# Single-residue changes in a nanobody designed against a lipoyl-binding domain

Target, a lipoyl-binding domain-containing protein from Ferroplasmaceae (possibly one domain of it): MPSIWNFEELGKAVVTQWYVKEGDSVKEGDPVCQIMAAKVTVEVPSPVTGTVKKIMAEMNQEISPGDPLMDVE

Starting binder, a nanobody (VHH): EVQLVESGGGLVQPGGSLTLSCAASGFTFPIFIMAWYRQAPGKKRELVAGINDRGDEDYMDSVKGRFTISRDNAKNSVYLQMNSLRAEDTAVYYCAAFYVPNRRINVYWGQGTLVTVSS

Backbone model:
Amino acid sequence: MPSIWNFEELGKAVVTQWYVKEGDSVKEGDPVCQIMAAKVTVEVPSPVTGTVKKIMAEMNQEISPGDPLMDVE
Amino acid sequence: EVQLVESGGGLVQPGGSLTLSCAASGFTFPIFIMAWYRQAPGKKRELVAGINDRGDEDYMDSVKGRFTISRDNAKNSVYLQMNSLRAEDTAVYYCAAFYVPNRRINVYWGQGTLVTVSS
């Protein structure tokens, strides 16, 4: 089971930009947001093809390990 | 199962060098960010350096110019070259991987490798 069992501290991240909104169609691999963590940024790809149902992580708010980013259906 | 295994820690004199390695296995999606953290006795864990999947890197101020982070995406491995070591660098060093397999942010930690800088 993947987890952060030993050291929960300092695993926080921030969504710096969303590239999609609720209702948009996405394909597997499409970048959906940019995240800042550990002083560097990365683009997060959609792991599936579908329609963005809900965006749960707000831009510029600190998010923690295990927090959901978005739902796709 | 996801695993991170650190190696390369040890005892070194001030001004010396060490190379830390971290091998990741069991990841089924791309690892977005790999990083080194450290924790000295009685202190909070602190970020030392991070590197993204394109090779962009950054460092905490006190190690800039002395430490270099790098990664080998083919081996899912990250390295920390530590030069000009100081007593203040004594800590357990932890490898971390930021990984988003299910639209959730996951951070995975290794068990740590001890670096002691002492005369």
């Amino acid at each position: 089971m993947p987890s952060i069992w030993n050291f929960e501290e300092l695993g926080k991240a921030v969504v710096t930009q969303w590239y999609v909104k609720e209702g948009d169609s996405v394909k597997e691999g499409d970048p959906v947001c940019q995240i800042m963590a550990a002083k560097v940024t990365v683009e997060v790809p959609s792991p599936v093809t579908g329609t963005v149902k809900k965006i749960m992580a707000e831009m510029n708010q600190e998010i923690s390990p295990g927090d959901p980013l978005m739902d796709v259906e | 199962e996801v695993q991170l295994v650190e190696s390369g820690g040890g005892l070194v004199q001030p001004g010396g060098s060490l190379t830390l390695s971290c091998a990741a296995s069991g990841f089924t999606f791309p690892i977005f960010i790999m990083a080194w953290y450290r924790q000295a006795p009685g202190k909070k864990r602190e970020l030392v350096a991070g590197i993204n999947d394109r090779g962009d890197e950054d460092y905490m101020d006190s190690v800039k110019g002395r430490f270099t982070i790098s990664r080998d995406n083919a081996k899912n491995s990250v390295y920390l070259q530590m030069n000009s070591l100081r007593a203040e660098d004594t800590a357990v060093y932890y490898c971390a991987a930021f990984y988003v397999p299910n639209r959730r942010i996951n951070v995975y930690w290794g068990q740590g490798t001890l670096v002691t800088v002492s005369s």

The site spans the target's strand residues I35, A37 and V40 to P45, the A38–K39 turn between them, and the largely loop stretches around L10 to A13 and I63 to M70. Much of this surface is nonpolar.

All structures and binding effects described here are computed rather than measured. Numbering is sequential along each chain and follows no antibody scheme. Each mutant is made from, and compared with, the baseline, meaning the best design at that point.

## F98P

F98P is flagged for a large predicted loss of affinity. In CDR3, F98 rests against target G11, A37 and A38, whereas the proline mutant cannot be placed on the target with confidence. Proline removes both the aromatic ring and a backbone NH, so it may disturb the loop as well as the packing.

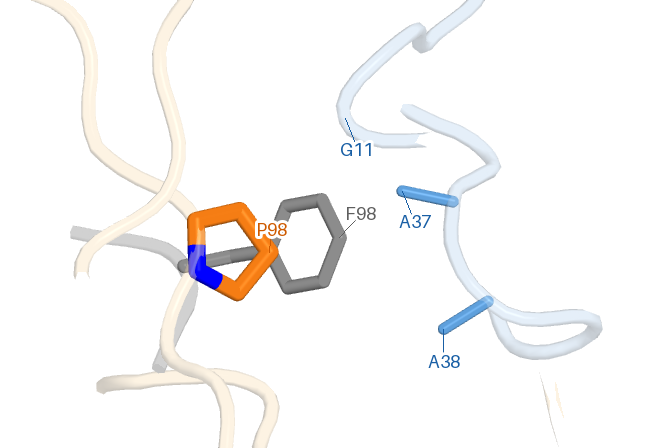
F98P laid onto the baseline pose, with the old side chain gray, the new one orange, and target G11, A37 and A38 blue. Only one of the repeated predictions is pictured each time, with dashes for its possible hydrogen bonds; the description keeps to bonds found in a majority of the models.

## I105F

Should the binder carry I105F, its affinity is predicted to rise. This CDR3 isoleucine contacts target I35, I63 and L69, with a main-chain hydrogen bond to G66. Phenylalanine keeps I63 and that bond, trades I35 and L69 for target G11, K12, A13, S64 and P65, and also bonds to the D67 backbone. Binder V100 picks up target L69. The ring probably helps by bridging neighbouring target loops. I105F joins the baseline.

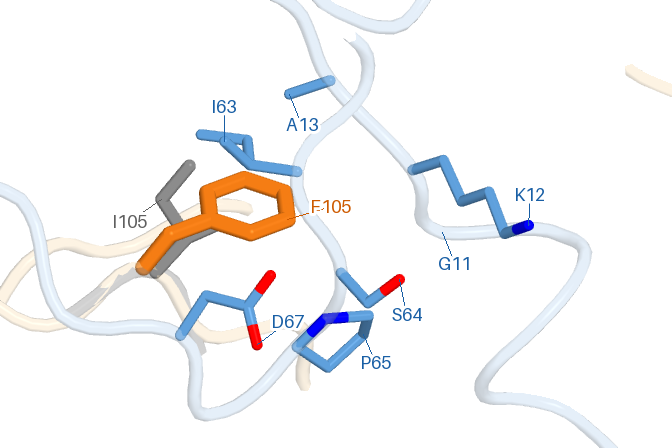
I105F with target G11, K12, A13, I63, S64, P65 and D67.

## F32W

With F32W, the binder is modelled to hold the target more loosely. Either ring at this CDR1 position lies against target V42, V44 and P45, so the larger indole reaches nothing new and may fit less comfortably. The loss comes despite an added hydrogen bond from binder R103 to the backbone of target V72.

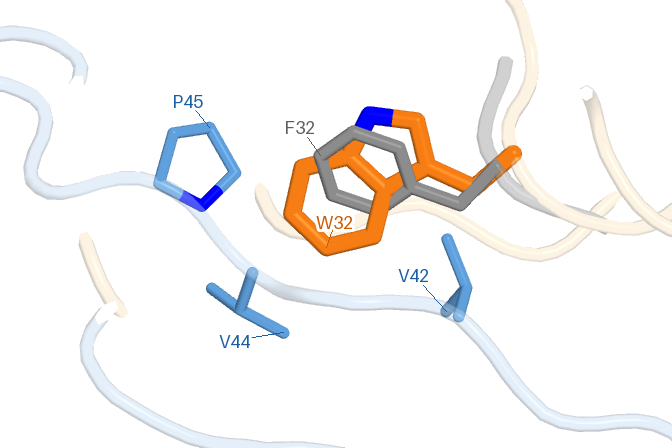
F32W beside target V42, V44 and P45.

## F32V

Predicted binding strength for F32V is about level with the baseline. Valine retains target V42 but falls short of V44 and P45, which suggests that an aromatic ring is dispensable here. The baseline keeps F32.

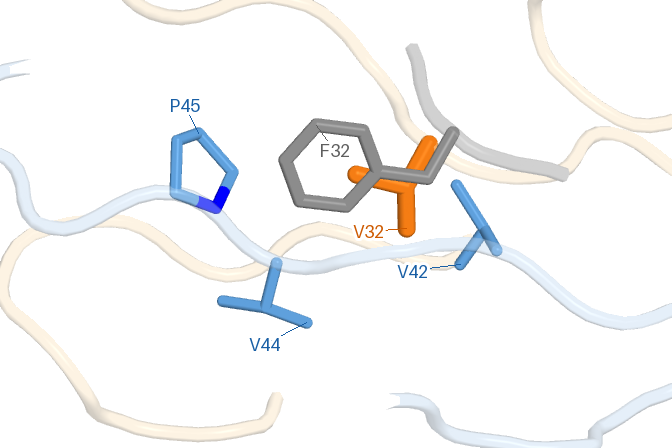
F32V beside target V42, V44 and P45.

## R103G

As long as R103G is included, the binder is expected to outbind the baseline. In CDR3, R103 leans on target P47 and M70 while its backbone hydrogen-bonds to that of L69. Glycine keeps only the backbone bond. Elsewhere, binder R104 gains packing against target G66, and binder F32 loses target V44. Glycine's flexibility may let the loop settle better along the target backbone. R103G is carried forward with I105F.

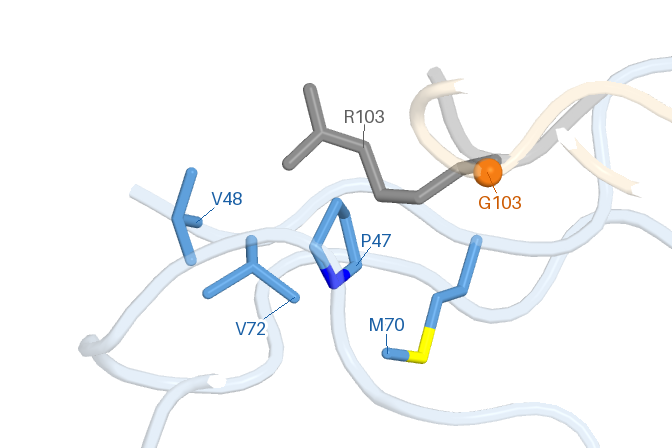
R103G with target P47, V48, M70 and V72.

## E57T

The prediction for E57T is that binding holds steady. Both glutamate and threonine at this CDR2 position merely graze target V40, so the charge seems to matter little. The change is not kept.

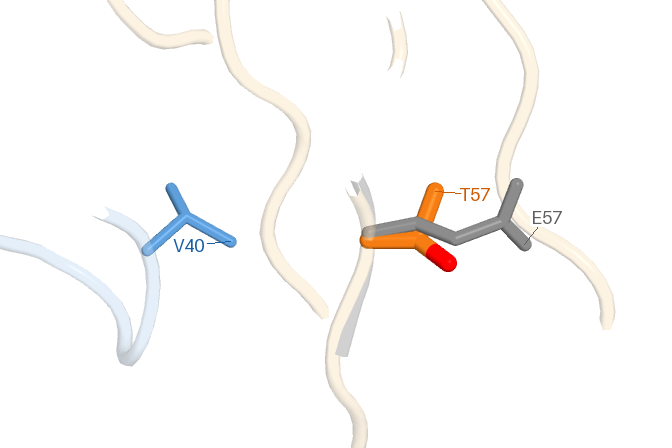
E57T near target V40.

## N102R

N102R is flagged as roughly neutral for predicted affinity. This CDR3 residue has only marginal contact with target P47 before and after, and the longer, cationic side chain finds no new partner. The baseline retains N102.

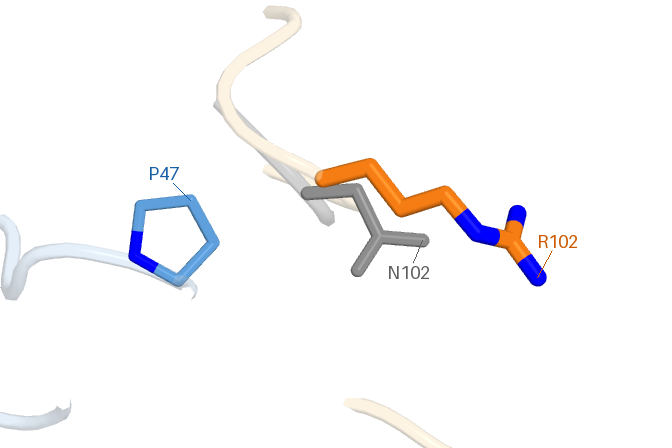
N102R near target P47.

## R104Y

Should the binder carry R104Y, its affinity is expected to fall. R104 in CDR3 hydrogen-bonds to the backbone of target G66 and lies against G66 and P68. Tyrosine keeps only P68. Arginine is a good donor to backbone carbonyls, and losing that interaction is the likely cost.

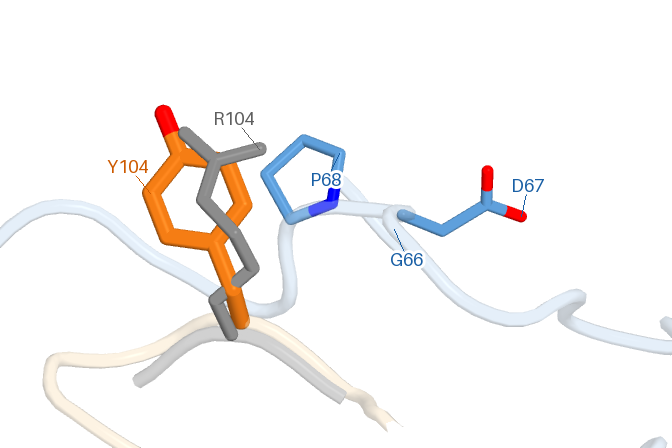
R104Y with target G66, D67 and P68.

## V100W

For V100W, the computed result is looser binding. V100 in CDR3 contacts target V44 and L69, and tryptophan extends this to I35 and V42. The wider contact does not explain the loss, though the indole may be too bulky to sit here without strain.

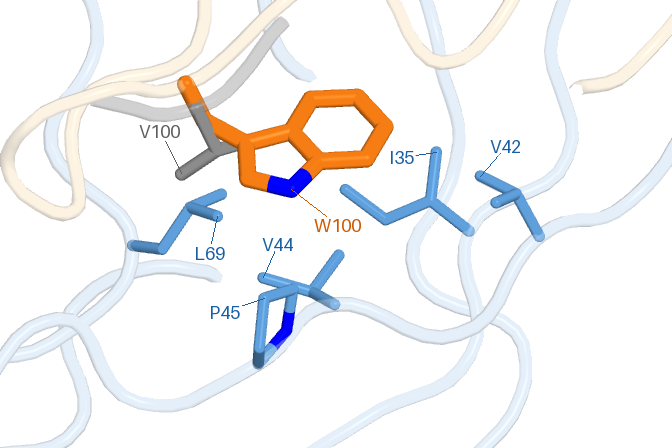
V100W among target I35, V42, V44, P45 and L69.

## N52S

Modelled binding strength for N52S seems on a par with the baseline. N52 in CDR2 touches target V40 and hydrogen-bonds to the T41 backbone, while the shorter serine only skims V40, T41 and V42. That bond apparently adds little, perhaps because water can replace it. N52 stays.

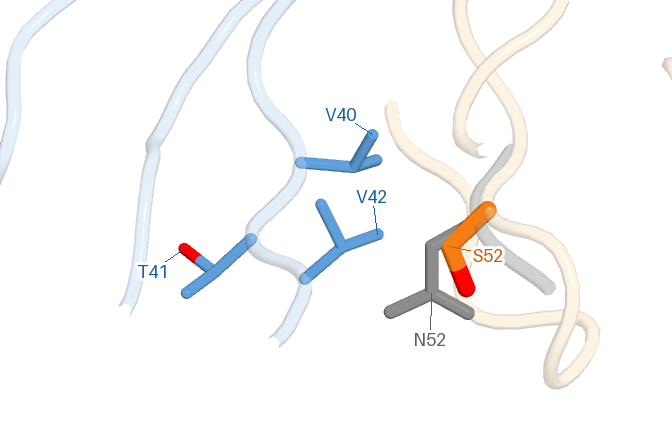
N52S with target V40, T41 and V42.

## R54Q

With R54Q included, the binder is predicted to track the baseline closely. R54 in CDR2 only brushes target E43, and glutamine makes no consistent contact. The opposite charges thus appear to contribute little, and the change is not adopted.

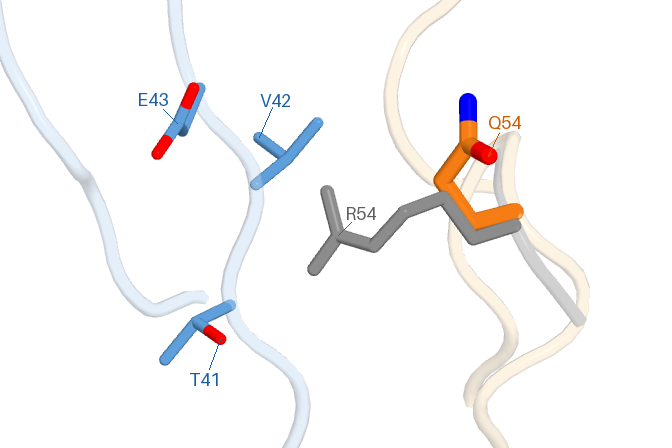
R54Q near target T41, V42 and E43.

## F98I

The upshot for F98I is that predicted binding deteriorates. Phenylalanine covers target G11, A37 and A38, but isoleucine reaches only A37. Such small residues leave a shallow surface that probably suits a broad ring, consistent with the proline result.

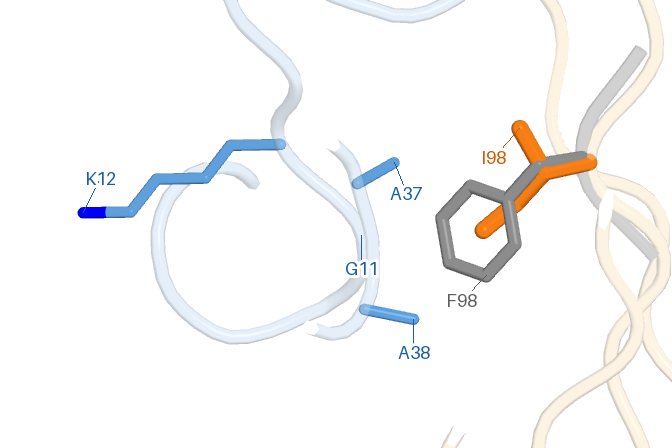
F98I with target G11, K12, A37 and A38.

## V107Q

V107Q is flagged for a predicted affinity loss. Both residues at this CDR3 position contact target G11 and P65, but in the mutant, binder F105 loses target K12. A longer, polar side chain may suit this nonpolar spot poorly and unsettle the nearby ring.

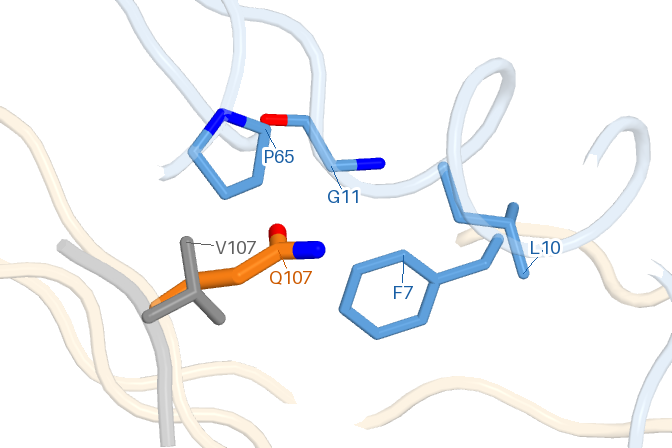
V107Q with target F7, L10, G11 and P65.

## F105L

Should the binder carry F105L, its computed affinity falls. Leucine preserves the backbone bonds to target G66 and D67 and the contacts with A13, I63, S64 and P65, but gives up K12. Since isoleucine also trails phenylalanine, the ring's reach and flat face appear to matter beyond hydrophobicity alone.

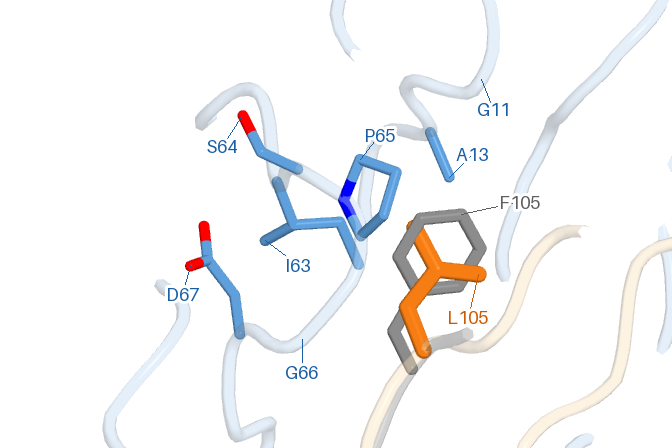
F105L with target G11, A13 and I63 to D67.

## D58E

As for D58E, the mutant is predicted to bind much like the baseline. D58 in CDR2 lies against target K39. Glutamate keeps that contact and the negative charge while also reaching V40, without evident benefit. D58 is retained.

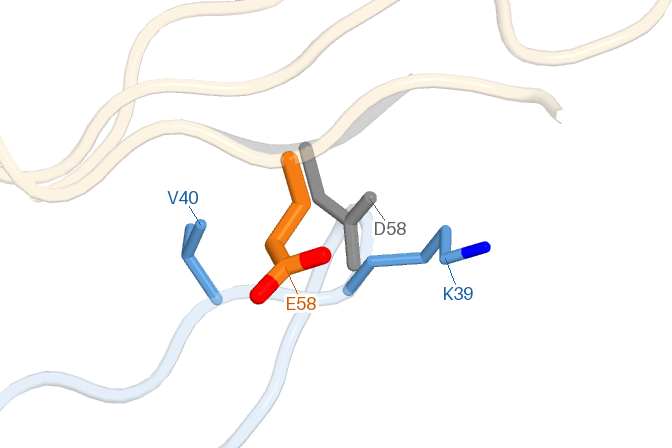
D58E beside target K39 and V40.

## R104L

Predicted binding strength for R104L is lower than for the baseline. Like tyrosine, leucine holds on to target P68 but loses both the packing and the hydrogen bond at G66. The same pattern with an aromatic and an aliphatic replacement strengthens the inference that arginine's grip on G66 matters.

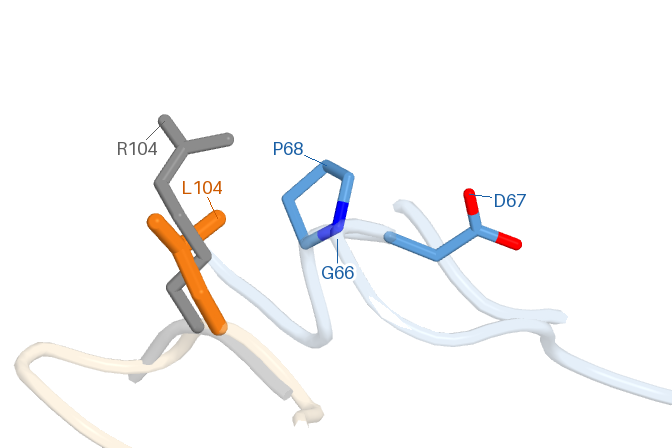
R104L with target G66, D67 and P68.

## F32L

With F32L included, the binder is expected to outbind the baseline. F32 now touches only target V42 and P45, and leucine keeps these while regaining V44. Binder N52 shifts its packing from target V40 to V42, and binder F105 gains target L69. Leucine may offer more reach than valine with an easier fit than a ring, although valine and tryptophan are assessed without R103G. F32L joins the baseline.

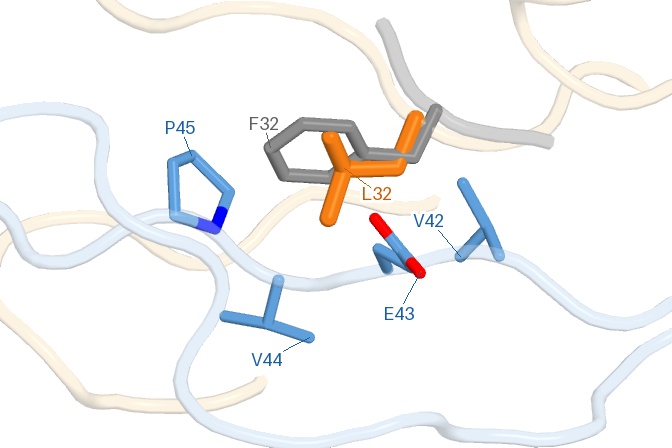
F32L along target V42, E43, V44 and P45.

## A35Y

The prediction for A35Y is that binding deteriorates sharply. A35 in CDR1 scarcely meets target A38. Tyrosine presses against A37 and A38 and hydrogen-bonds to the A37 backbone, but binder I33, R45 and L47 lose target A37, L10 and K39, respectively. The large side chain probably props the surfaces apart.

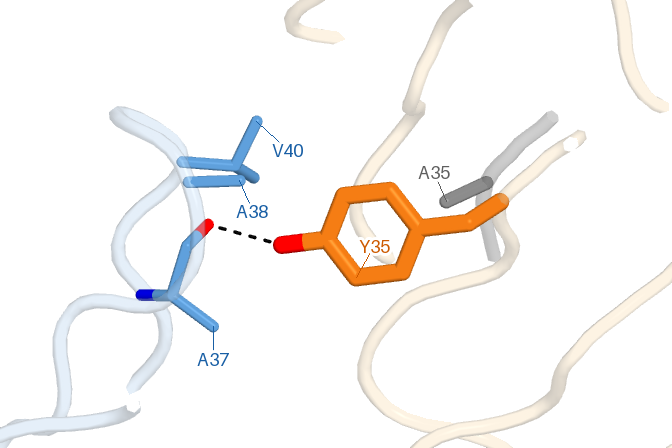
A35Y with target A37, A38 and V40.

## G50F

G50F is flagged for a large drop in predicted affinity. G50 in CDR2 lightly touches target A38 and V40. Phenylalanine settles on V40, and binder F29 gains target P47. However, binder L32 loses target P45, binder D58 loses target K39, and the bond from binder N52 to target T41 breaks. The ring likely takes up room that the target's turn needs.

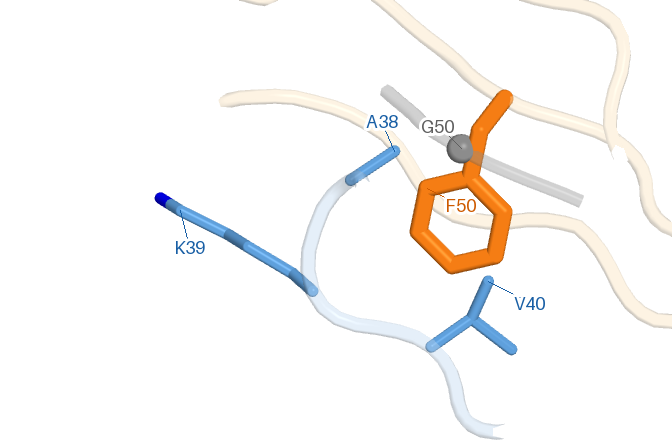
G50F with target A38, K39 and V40.

## F32L+R103G+I105F

The best design overall carries F32L+R103G+I105F. It is predicted to bind far better than the starting nanobody, and its interface is modelled with confidence.

Final binder: EVQLVESGGGLVQPGGSLTLSCAASGFTFPILIMAWYRQAPGKKRELVAGINDRGDEDYMDSVKGRFTISRDNAKNSVYLQMNSLRAEDTAVYYCAAFYVPNGRFNVYWGQGTLVTVSS

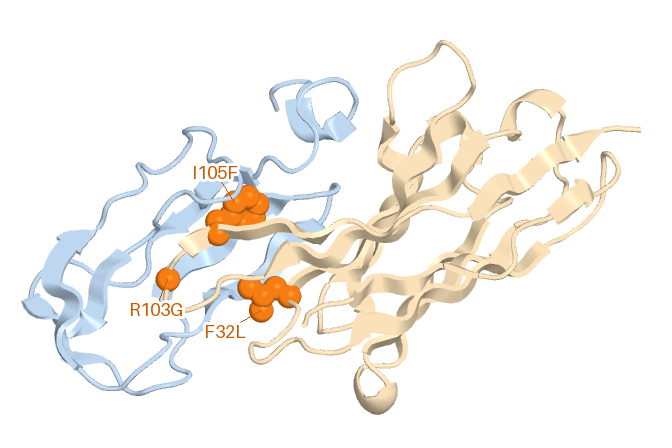
The final complex, with the target pale blue, the binder pale orange, and side chains that differ from the start as orange spheres.

## What the target asks of a binder

The predictions favor a CDR3 that combines nonpolar packing with hydrogen bonds to the target backbone from G66 to L69. On the binder, this means phenylalanine at 105 to bridge the target loops, arginine at 104, glycine at 103, and phenylalanine at 98 over target G11, A37 and A38. Compact valines suit binder positions 100 and 107, and leucine fares best at 32, against target V42, V44 and P45. Binder I33, Y37, R45, L47 and W109 also line the interface, but their preferences are untested.

The changes tried at binder positions 52, 54, 57, 58 and 102 make little predicted difference. The predictions disfavor tryptophan at 32 or 100, glutamine at 107, aliphatic residues in place of the rings at 98 and 105, and tyrosine or leucine at 104. They weigh most heavily against proline at 98 and large rings at 35 or 50, where small binder residues appear to leave space for the target's A37 to V40 turn.